Nanobody variants against 7,8-dihydroneopterin aldolase

The starting design was a 122-residue nanobody directed at 7,8-dihydroneopterin aldolase from Cytophagia. How it sat on the enzyme was uncertain, since the modelling gave it no reliable placement. Every structure and binding effect described here was computed, not measured.

Target sequence: MNKDIVALEGMEFYAFHGFYEEEREKGNHFVVDVALTTSFEKAAETDDLSGTVNYEELHALVKTEMEIPTKLLERVAGRIIEKCFKQFPTVSEVKVSVAKKNPPIDAPIAQSKITMIRTR

Starting nanobody: QVQLVESGGGLVQPGGSLRLSCAASGFTISKFGNTWVRQAPGKGPEWIADISSAGDIYRDDSTKGRFTISRDNAKNTLYLQMTSLKPEDTALYYCTAGQIAVSGDGPGRYYRGPGTQVTVSS

Modelled complex:
């Protein structure tokens, strides 16, 4: 199995995830990174879009999951992983990072970030 | 004017059913992620069910099987079908609509209705 990677990194969203009710109502800035392990052998050989992961489809998938507020970033990351496996049959591993900028912590912290990796 | 207005609440006996509606005006509800939330007196909000702009549905385990979220895009309306109601389901039920923004588009949009009261009592 080839270990080729397609990634969308630095996807920026204003979204409404948060543990605290005020957090959800005000919203916050998030950065999402997704990396998919797959094979580019067919795309490299045929120059055919059907042999690779469509970046626009991946972004739309992430955007749709970011629309549903969650208490925990792990919840939305898990949903993104599940959808990536369903939508892209050739993908063997998904890595998702979700960062919240300026978390509601009484300290000078630029972001809080979770990263989840799943294989199948 | 952007507005979400819930209806369909009321007094119902244990074991009964209700269908809540959340009518949106001033925006297209199906372009938002939609949520039903309930809040009982003296308690924090409890998120019950969600439907994404793509139609993906998420449900809370405690009401799974009894409550069903749906959306009628032509009527610009969100629904919550409730069955097998229990006294602990007594709460103010309200809907929310959230539209995220990508960088450079400014902040997203988050709207919330005033709610409809559901009271389950014999």
């Amino acid at each position: 199995m080839n270990k080729d990677i397609v990634a969308l990194e630095g996807m920026e969203f204003y979204a409404f995830h948060g543990f605290y009710e005020e957090e959800r109502e005000k919203g916050n800035h998030f950065v999402v990174d997704v990396a998919l392990t797959t094979s580019f052998e067919k795309a490299a050989e045929t120059d055919d879009l059907s042999g690779t992961v469509n970046y626009e489809e991946l972004h739309a998938l992430v955007k749709t999951e970011m629309e549903i507020p969650t208490k925990l970033l792990e919840r939305v990351a898990g949903r993104i992983i599940e959808k990536c496996f369903k939508q892209f049959p050739t993908v063997s591993e998904v890595k998702v990072s979700v960062a919240k900028k300026n978390p509601p912590i009484d300290a000078p912290i630029a972001q809080s970030k979770i990263t989840m990796i799943r294989t199948r | 004017q952007v507005q979400l207005v819930e209806s369909g609440g009321g007094l119902v006996q244990p074991g009964g059913s209700l269908r809540l509606s959340c009518a949106a005006s001033g925006f297209t509800i199906s372009k938002f992620g939609n949520t039903w939330v309930r809040q009982a007196p003296g308690k924090g909000p409890e998120w019950i069910a969600d439907i994404s702009s793509a139609g993906d549905i998420y449900r809370d385990d405690s009401t799974k099987g009894r409550f069903t979220i749906s959306r009628d895009n032509a009527k610009n309306t969100l629904y919550l079908q409730m069955t097998s109601l229990k006294p602990e389901d007594t709460a103010l039920y309200y809907c929310t609509a959230g539209q995220i923004a990508v960088s450079g588009d400014g902040p997203g949009r988050y709207y919330r209705g005033p709610g409809t009261q559901v009271t389950v009592s014999s």

Residues are numbered sequentially along each chain, not by an antibody scheme. Each round mutated the parent sequence, meaning the best nanobody up to that point, and was judged against it.

Round 1. According to the prediction, phenylalanine 32 to arginine made the binder worse at holding the target. Neither version of this CDR1 position gave a dependable complex, so there were no contacts to explain the difference. Phe32 stayed.

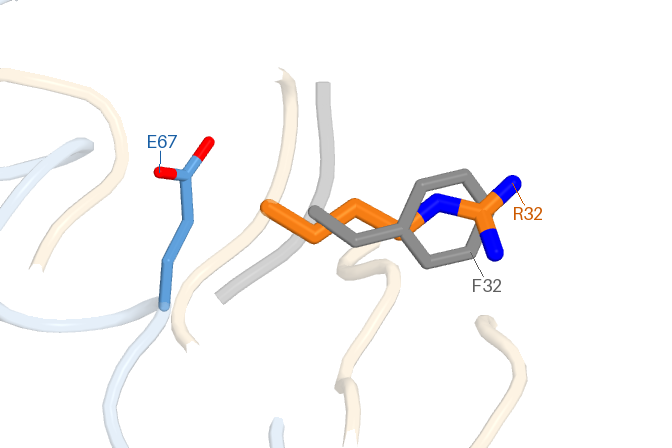
Phenylalanine 32 to arginine near target Glu67, with the old side chain in gray, the new one in orange and the target in blue. Dashes in these pictures mark polar contacts in a single prediction; the text counts only contacts that most of the models share.

Round 2. Isoleucine 100 to alanine: predicted binding improved greatly over the parent sequence. The nanobody now took up a defined position, with Ala100 in CDR3 nestled against target Ala15, Met66 and Glu67. A methyl group probably fitted where the branched isoleucine had been too bulky to let the loop settle. The mutation was carried forward.

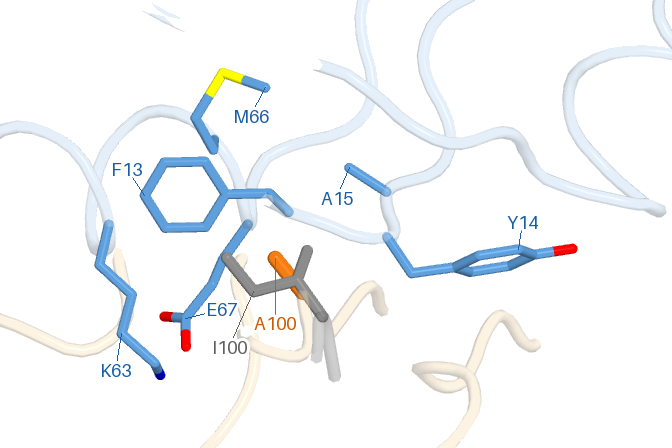
Isoleucine 100 to alanine, with target Ala15, Lys63, Met66 and Glu67.

Round 3. Swapped into the parent sequence, tyrosine 58 to histidine left modelled binding about the same. Tyr58, in CDR2, had hydrogen-bonded to target Glu65 and lain against Glu65, Ile68 and Arg79. Histidine kept only the Arg79 packing but found a hydrogen bond to target Glu82, apparently an even trade. Tyr58 was retained.

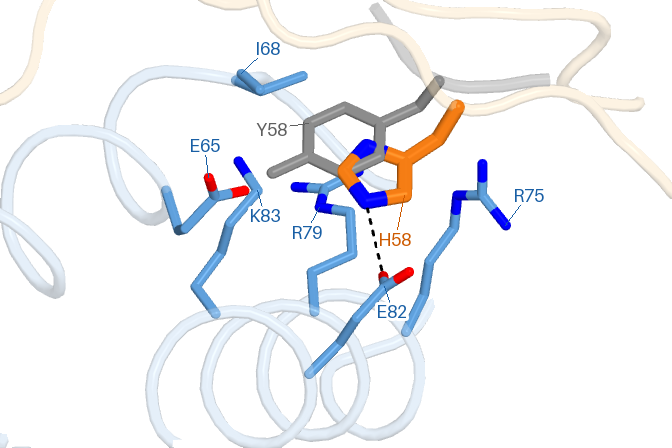
Tyrosine 58 to histidine, with target Glu65, Ile68, Arg79 and Glu82.

Round 4. A variant combining serine 103 to asparagine with glycine 108 to tyrosine was set against the parent sequence, and its computed binding was far inferior. In CDR3, Ser103 had rested on target Glu12 and paired with its backbone, while Gly108 had grazed target Tyr14 and Phe16. The variant could not be placed reliably and was dropped. Added bulk at either site could have been responsible.

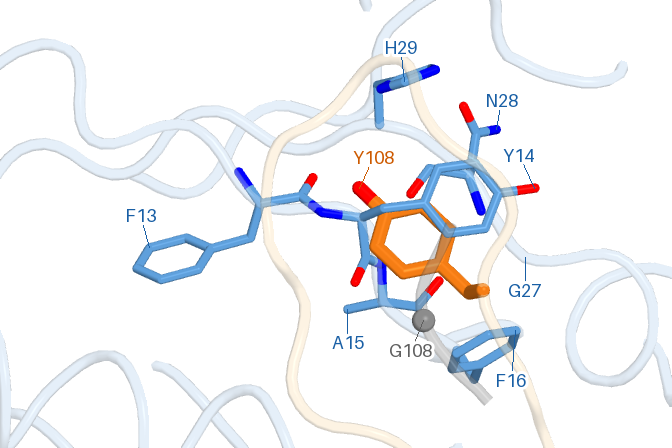
Glycine 108 to tyrosine, laid onto the earlier design's pose, with target Tyr14, Phe16 and His29.

Round 5. With tyrosine 110 to leucine, the binder was predicted to underperform the parent sequence badly. The Tyr110 ring in CDR3 had stacked against target Phe16, Glu25 and Pro69, and without it the pose became uncertain. Leucine is also hydrophobic, which suggested that tyrosine's shape, reach or hydroxyl mattered. Tyr110 stayed.

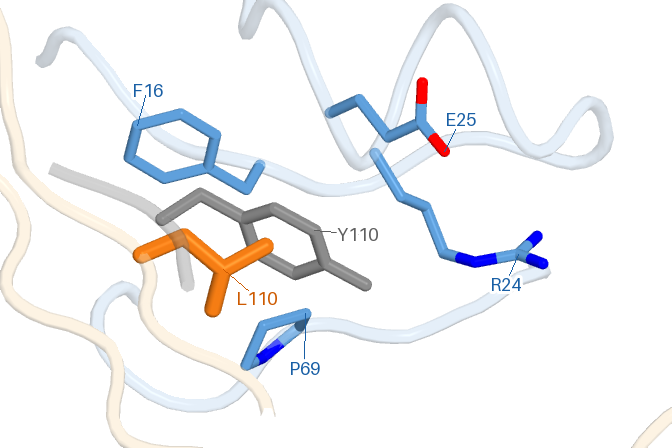
Tyrosine 110 to leucine, with target Phe16, Arg24, Glu25 and Pro69.

Round 6. Introducing threonine 35 to isoleucine brought a steep decline in expected binding. Thr35, in CDR1, had only brushed target Ile68 and Pro69. Despite those nonpolar neighbours, isoleucine gave no convincing complex and was not kept. Its size or the missing hydroxyl may have mattered, but such light contacts could not settle that.

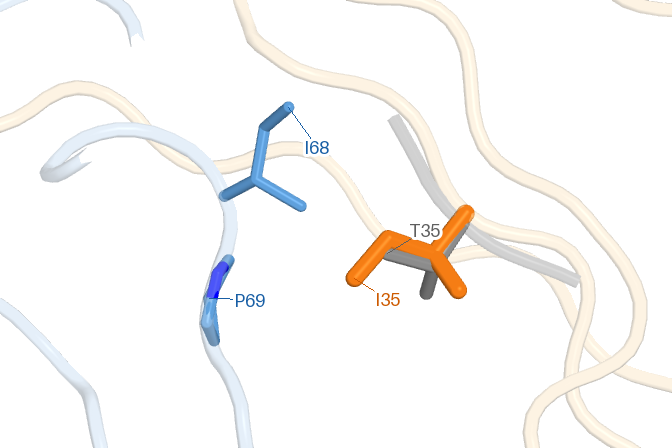
Threonine 35 to isoleucine, with target Ile68 and Pro69.

Round 7. In the prediction, glycine 98 to lysine made the binder much worse at holding the target. Gly98, at the base of CDR3, had just reached target Glu67 and Pro69, whereas the mutant had no settled position. A side chain here may have crowded the interface or restricted a backbone conformation open to glycine. Gly98 remained.

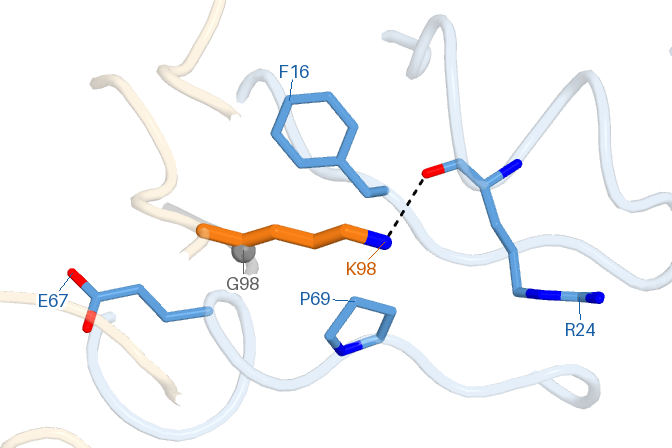
Glycine 98 to lysine, with target Phe16, Arg24, Glu67 and Pro69.

Round 8. Glutamine 99 to lysine: computed binding improved over the parent sequence. Before and after, this CDR3 residue made only glancing contact with target Phe16 and Glu67, so no new contact explained the gain. Attraction between the added positive charge and Glu67 was one possibility. Lys99 joined Ala100 in the parent sequence.

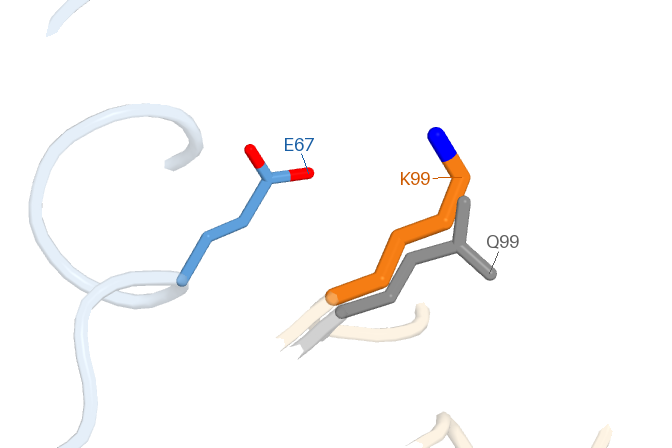
Glutamine 99 to lysine, with target Glu67.

Round 9. Swapped in together, serine 53 to threonine and proline 107 to phenylalanine severely impaired predicted binding. Ser53 in CDR2 had hydrogen-bonded to target Glu67, while Pro107 in CDR3 had made no consistent contact. The pair left the docking undefined and was discarded. An extra methyl could have hindered the hydrogen bond, or losing proline could have loosened the loop, but neither mutation was tested alone.

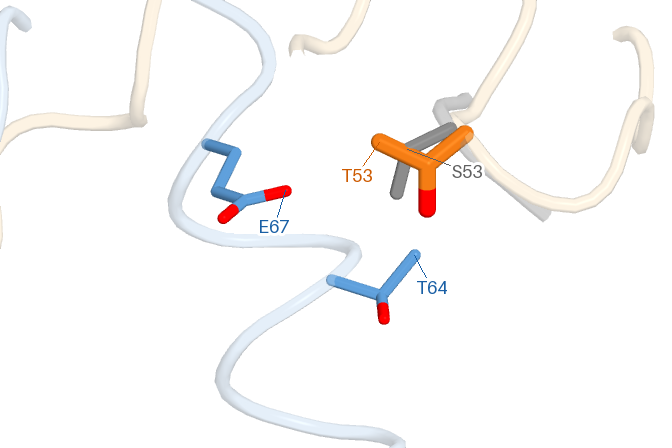
Serine 53 to threonine, laid onto the earlier design's pose, with target Thr64 and Glu67.

Round 10. The lysine 99 to arginine variant was practically indistinguishable from the parent sequence in modelled binding. Arginine skimmed target Phe16 and Glu67 just as lysine had, consistent with charge counting for more than shape here. Lys99 stayed.

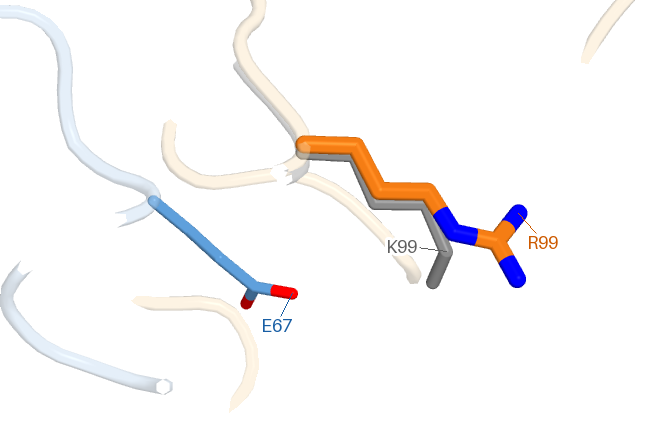
Lysine 99 to arginine, with target Glu67.

Round 11. With glycine 98 to glutamate and tyrosine 110 to phenylalanine, the binder fell far short of the parent sequence in the prediction. Gly98 had lightly touched target Glu67 and Pro69, and Tyr110 had covered Phe16, Glu25 and Pro69, but now no trustworthy pose emerged. Crowding at position 98 would agree with round 7, though the lost tyrosine hydroxyl could also have contributed. Neither mutation was kept.

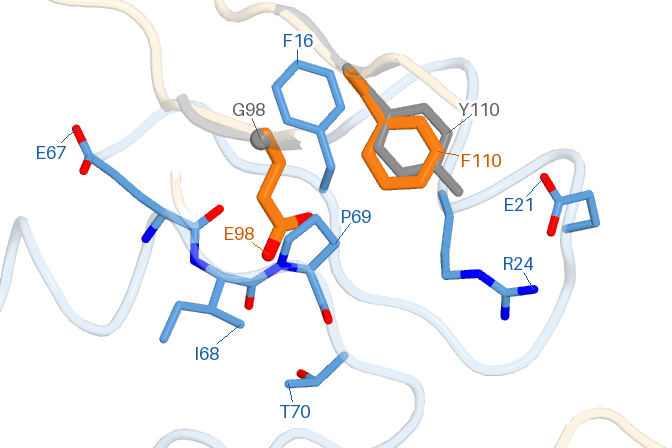
Glycine 98 to glutamate and tyrosine 110 to phenylalanine, laid onto the earlier design's pose, with target Phe16, Arg24, Glu67 and Pro69.

Round 12. Introducing glycine 33 to lysine produced a large drop in computed binding. Gly33, in CDR1, had sat just within reach of target Glu67, Ile68 and Pro69. With lysine the complex was no longer well defined, perhaps because a long side chain had no room against that stretch. Gly33 was retained.

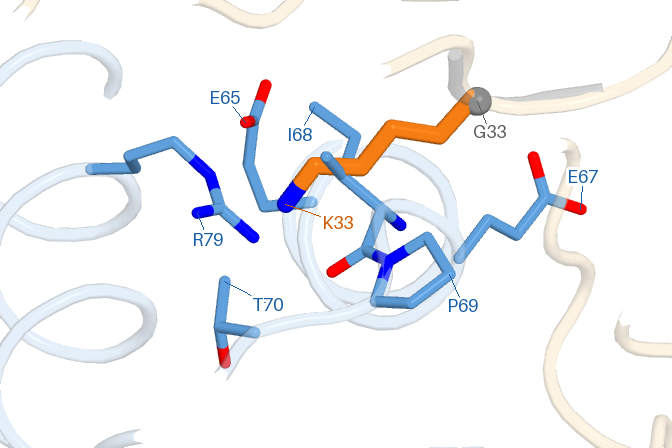
Glycine 33 to lysine, laid onto the earlier design's pose, with target Glu67, Ile68 and Pro69.

Round 13. According to the prediction, lysine 31 to aspartate together with alanine 101 to glutamate made the binder better at holding the target. Their own contacts did not change: position 31 in CDR1 still grazed target Glu67, and position 101 in CDR3 kept its backbone hydrogen bond with target Tyr14. Nearby, however, Ala100 gained a backbone hydrogen bond to target Lys63 and recovered its packing on Ala15, and Ser103 again paired with the target's Glu12 backbone. The added negative charge may have helped seat CDR3 near Lys63, but neither mutation could be credited alone. Both were carried forward.

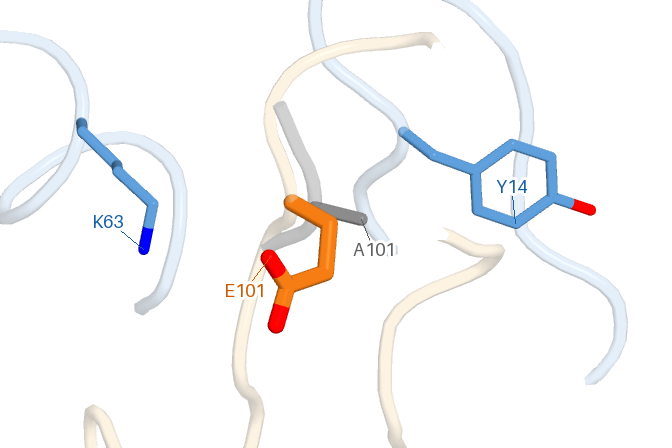
Alanine 101 to glutamate, with target Tyr14 and Lys63.

Round 14. Serine 52 to methionine: predicted binding deteriorated sharply. The small Ser52 in CDR2 had fitted against target Ile68, and the methionine variant found no clear seat. The space was probably too tight for a longer side chain, however hydrophobic. Ser52 stayed.

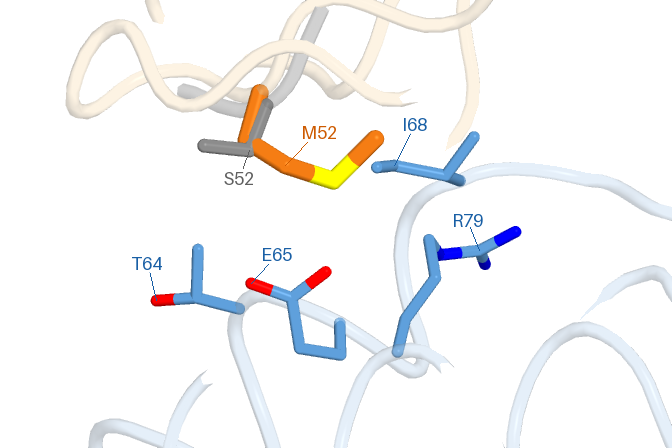
Serine 52 to methionine, laid onto the earlier design's pose, with target Glu65, Ile68 and Arg79.

Round 15. Swapped into the parent sequence, glycine 98 to asparagine greatly impaired modelled binding. Where glycine had scarcely met target Glu67 and Pro69, asparagine pressed against Phe16 and Pro69. The framework, however, lost contacts: Pro45 gave up its backbone hydrogen bond to target Lys71, and Trp47 lost both its hydrogen bond to the Pro69 backbone and its packing on target Thr70. The side chain seemed to wedge that target loop away, in keeping with the crowding inferred for lysine. Gly98 was kept.

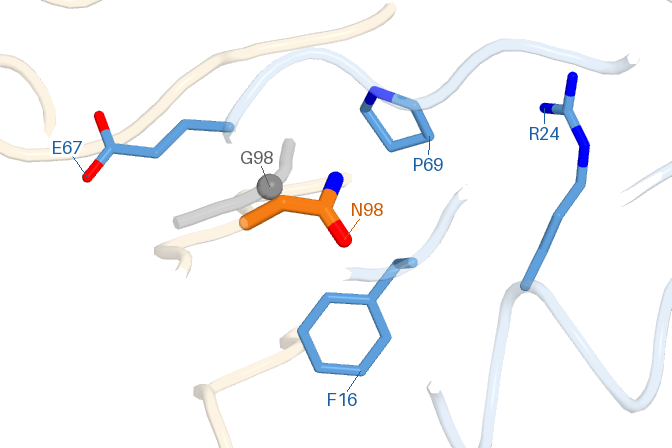
Glycine 98 to asparagine, with target Phe16, Arg24, Glu67 and Pro69.

The best design was the one from round 13, carrying lysine 31 to aspartate, glutamine 99 to lysine, isoleucine 100 to alanine and alanine 101 to glutamate. Its interface was modelled with confidence, and its predicted binding was far better than that of the start.

Final nanobody: QVQLVESGGGLVQPGGSLRLSCAASGFTISDFGNTWVRQAPGKGPEWIADISSAGDIYRDDSTKGRFTISRDNAKNTLYLQMTSLKPEDTALYYCTAGKAEVSGDGPGRYYRGPGTQVTVSS

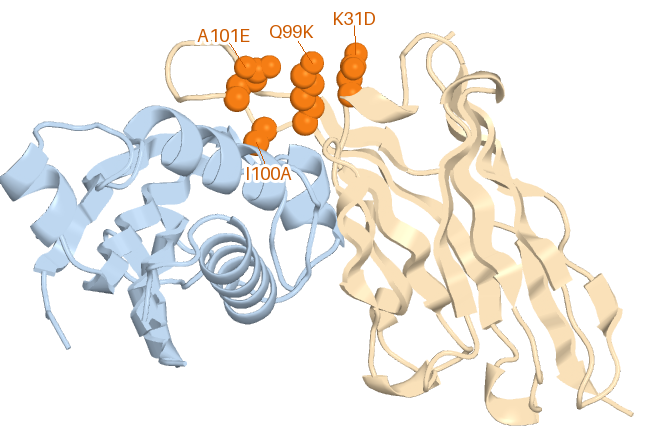
The final complex, with the target in pale blue, the binder in pale orange and the side chains that differ from the start as orange spheres.

For this target, the predictions favor a CDR3 that lies backbone to backbone along the target strand at Glu12 and Tyr14, through binder positions 103 and 101. They favor a small side chain at 100, a positive one at 99, tyrosine at 110 against target Phe16 and Pro69, and Asp31 and Glu101 as a pair. In CDR2, the favored design had compact serines at 52 and 53 facing target Ile68 and Glu67, and tyrosine at 58, where histidine did about as well. Its salt bridges, never tested by mutation, ran from binder Asp50 to target Arg75 and Arg79, from Asp56 to target Lys83, and from Arg112 to target Glu21. Framework Pro45 and Trp47 held the target loop from Pro69 to Lys71.

The predictions argue against arginine at binder position 32, leucine at 110 and, most consistently, added bulk at 33, 35, 52 and 98. These small residues faced the target's Glu67 to Pro69 stretch, where a light contact did not mean there was room to fill.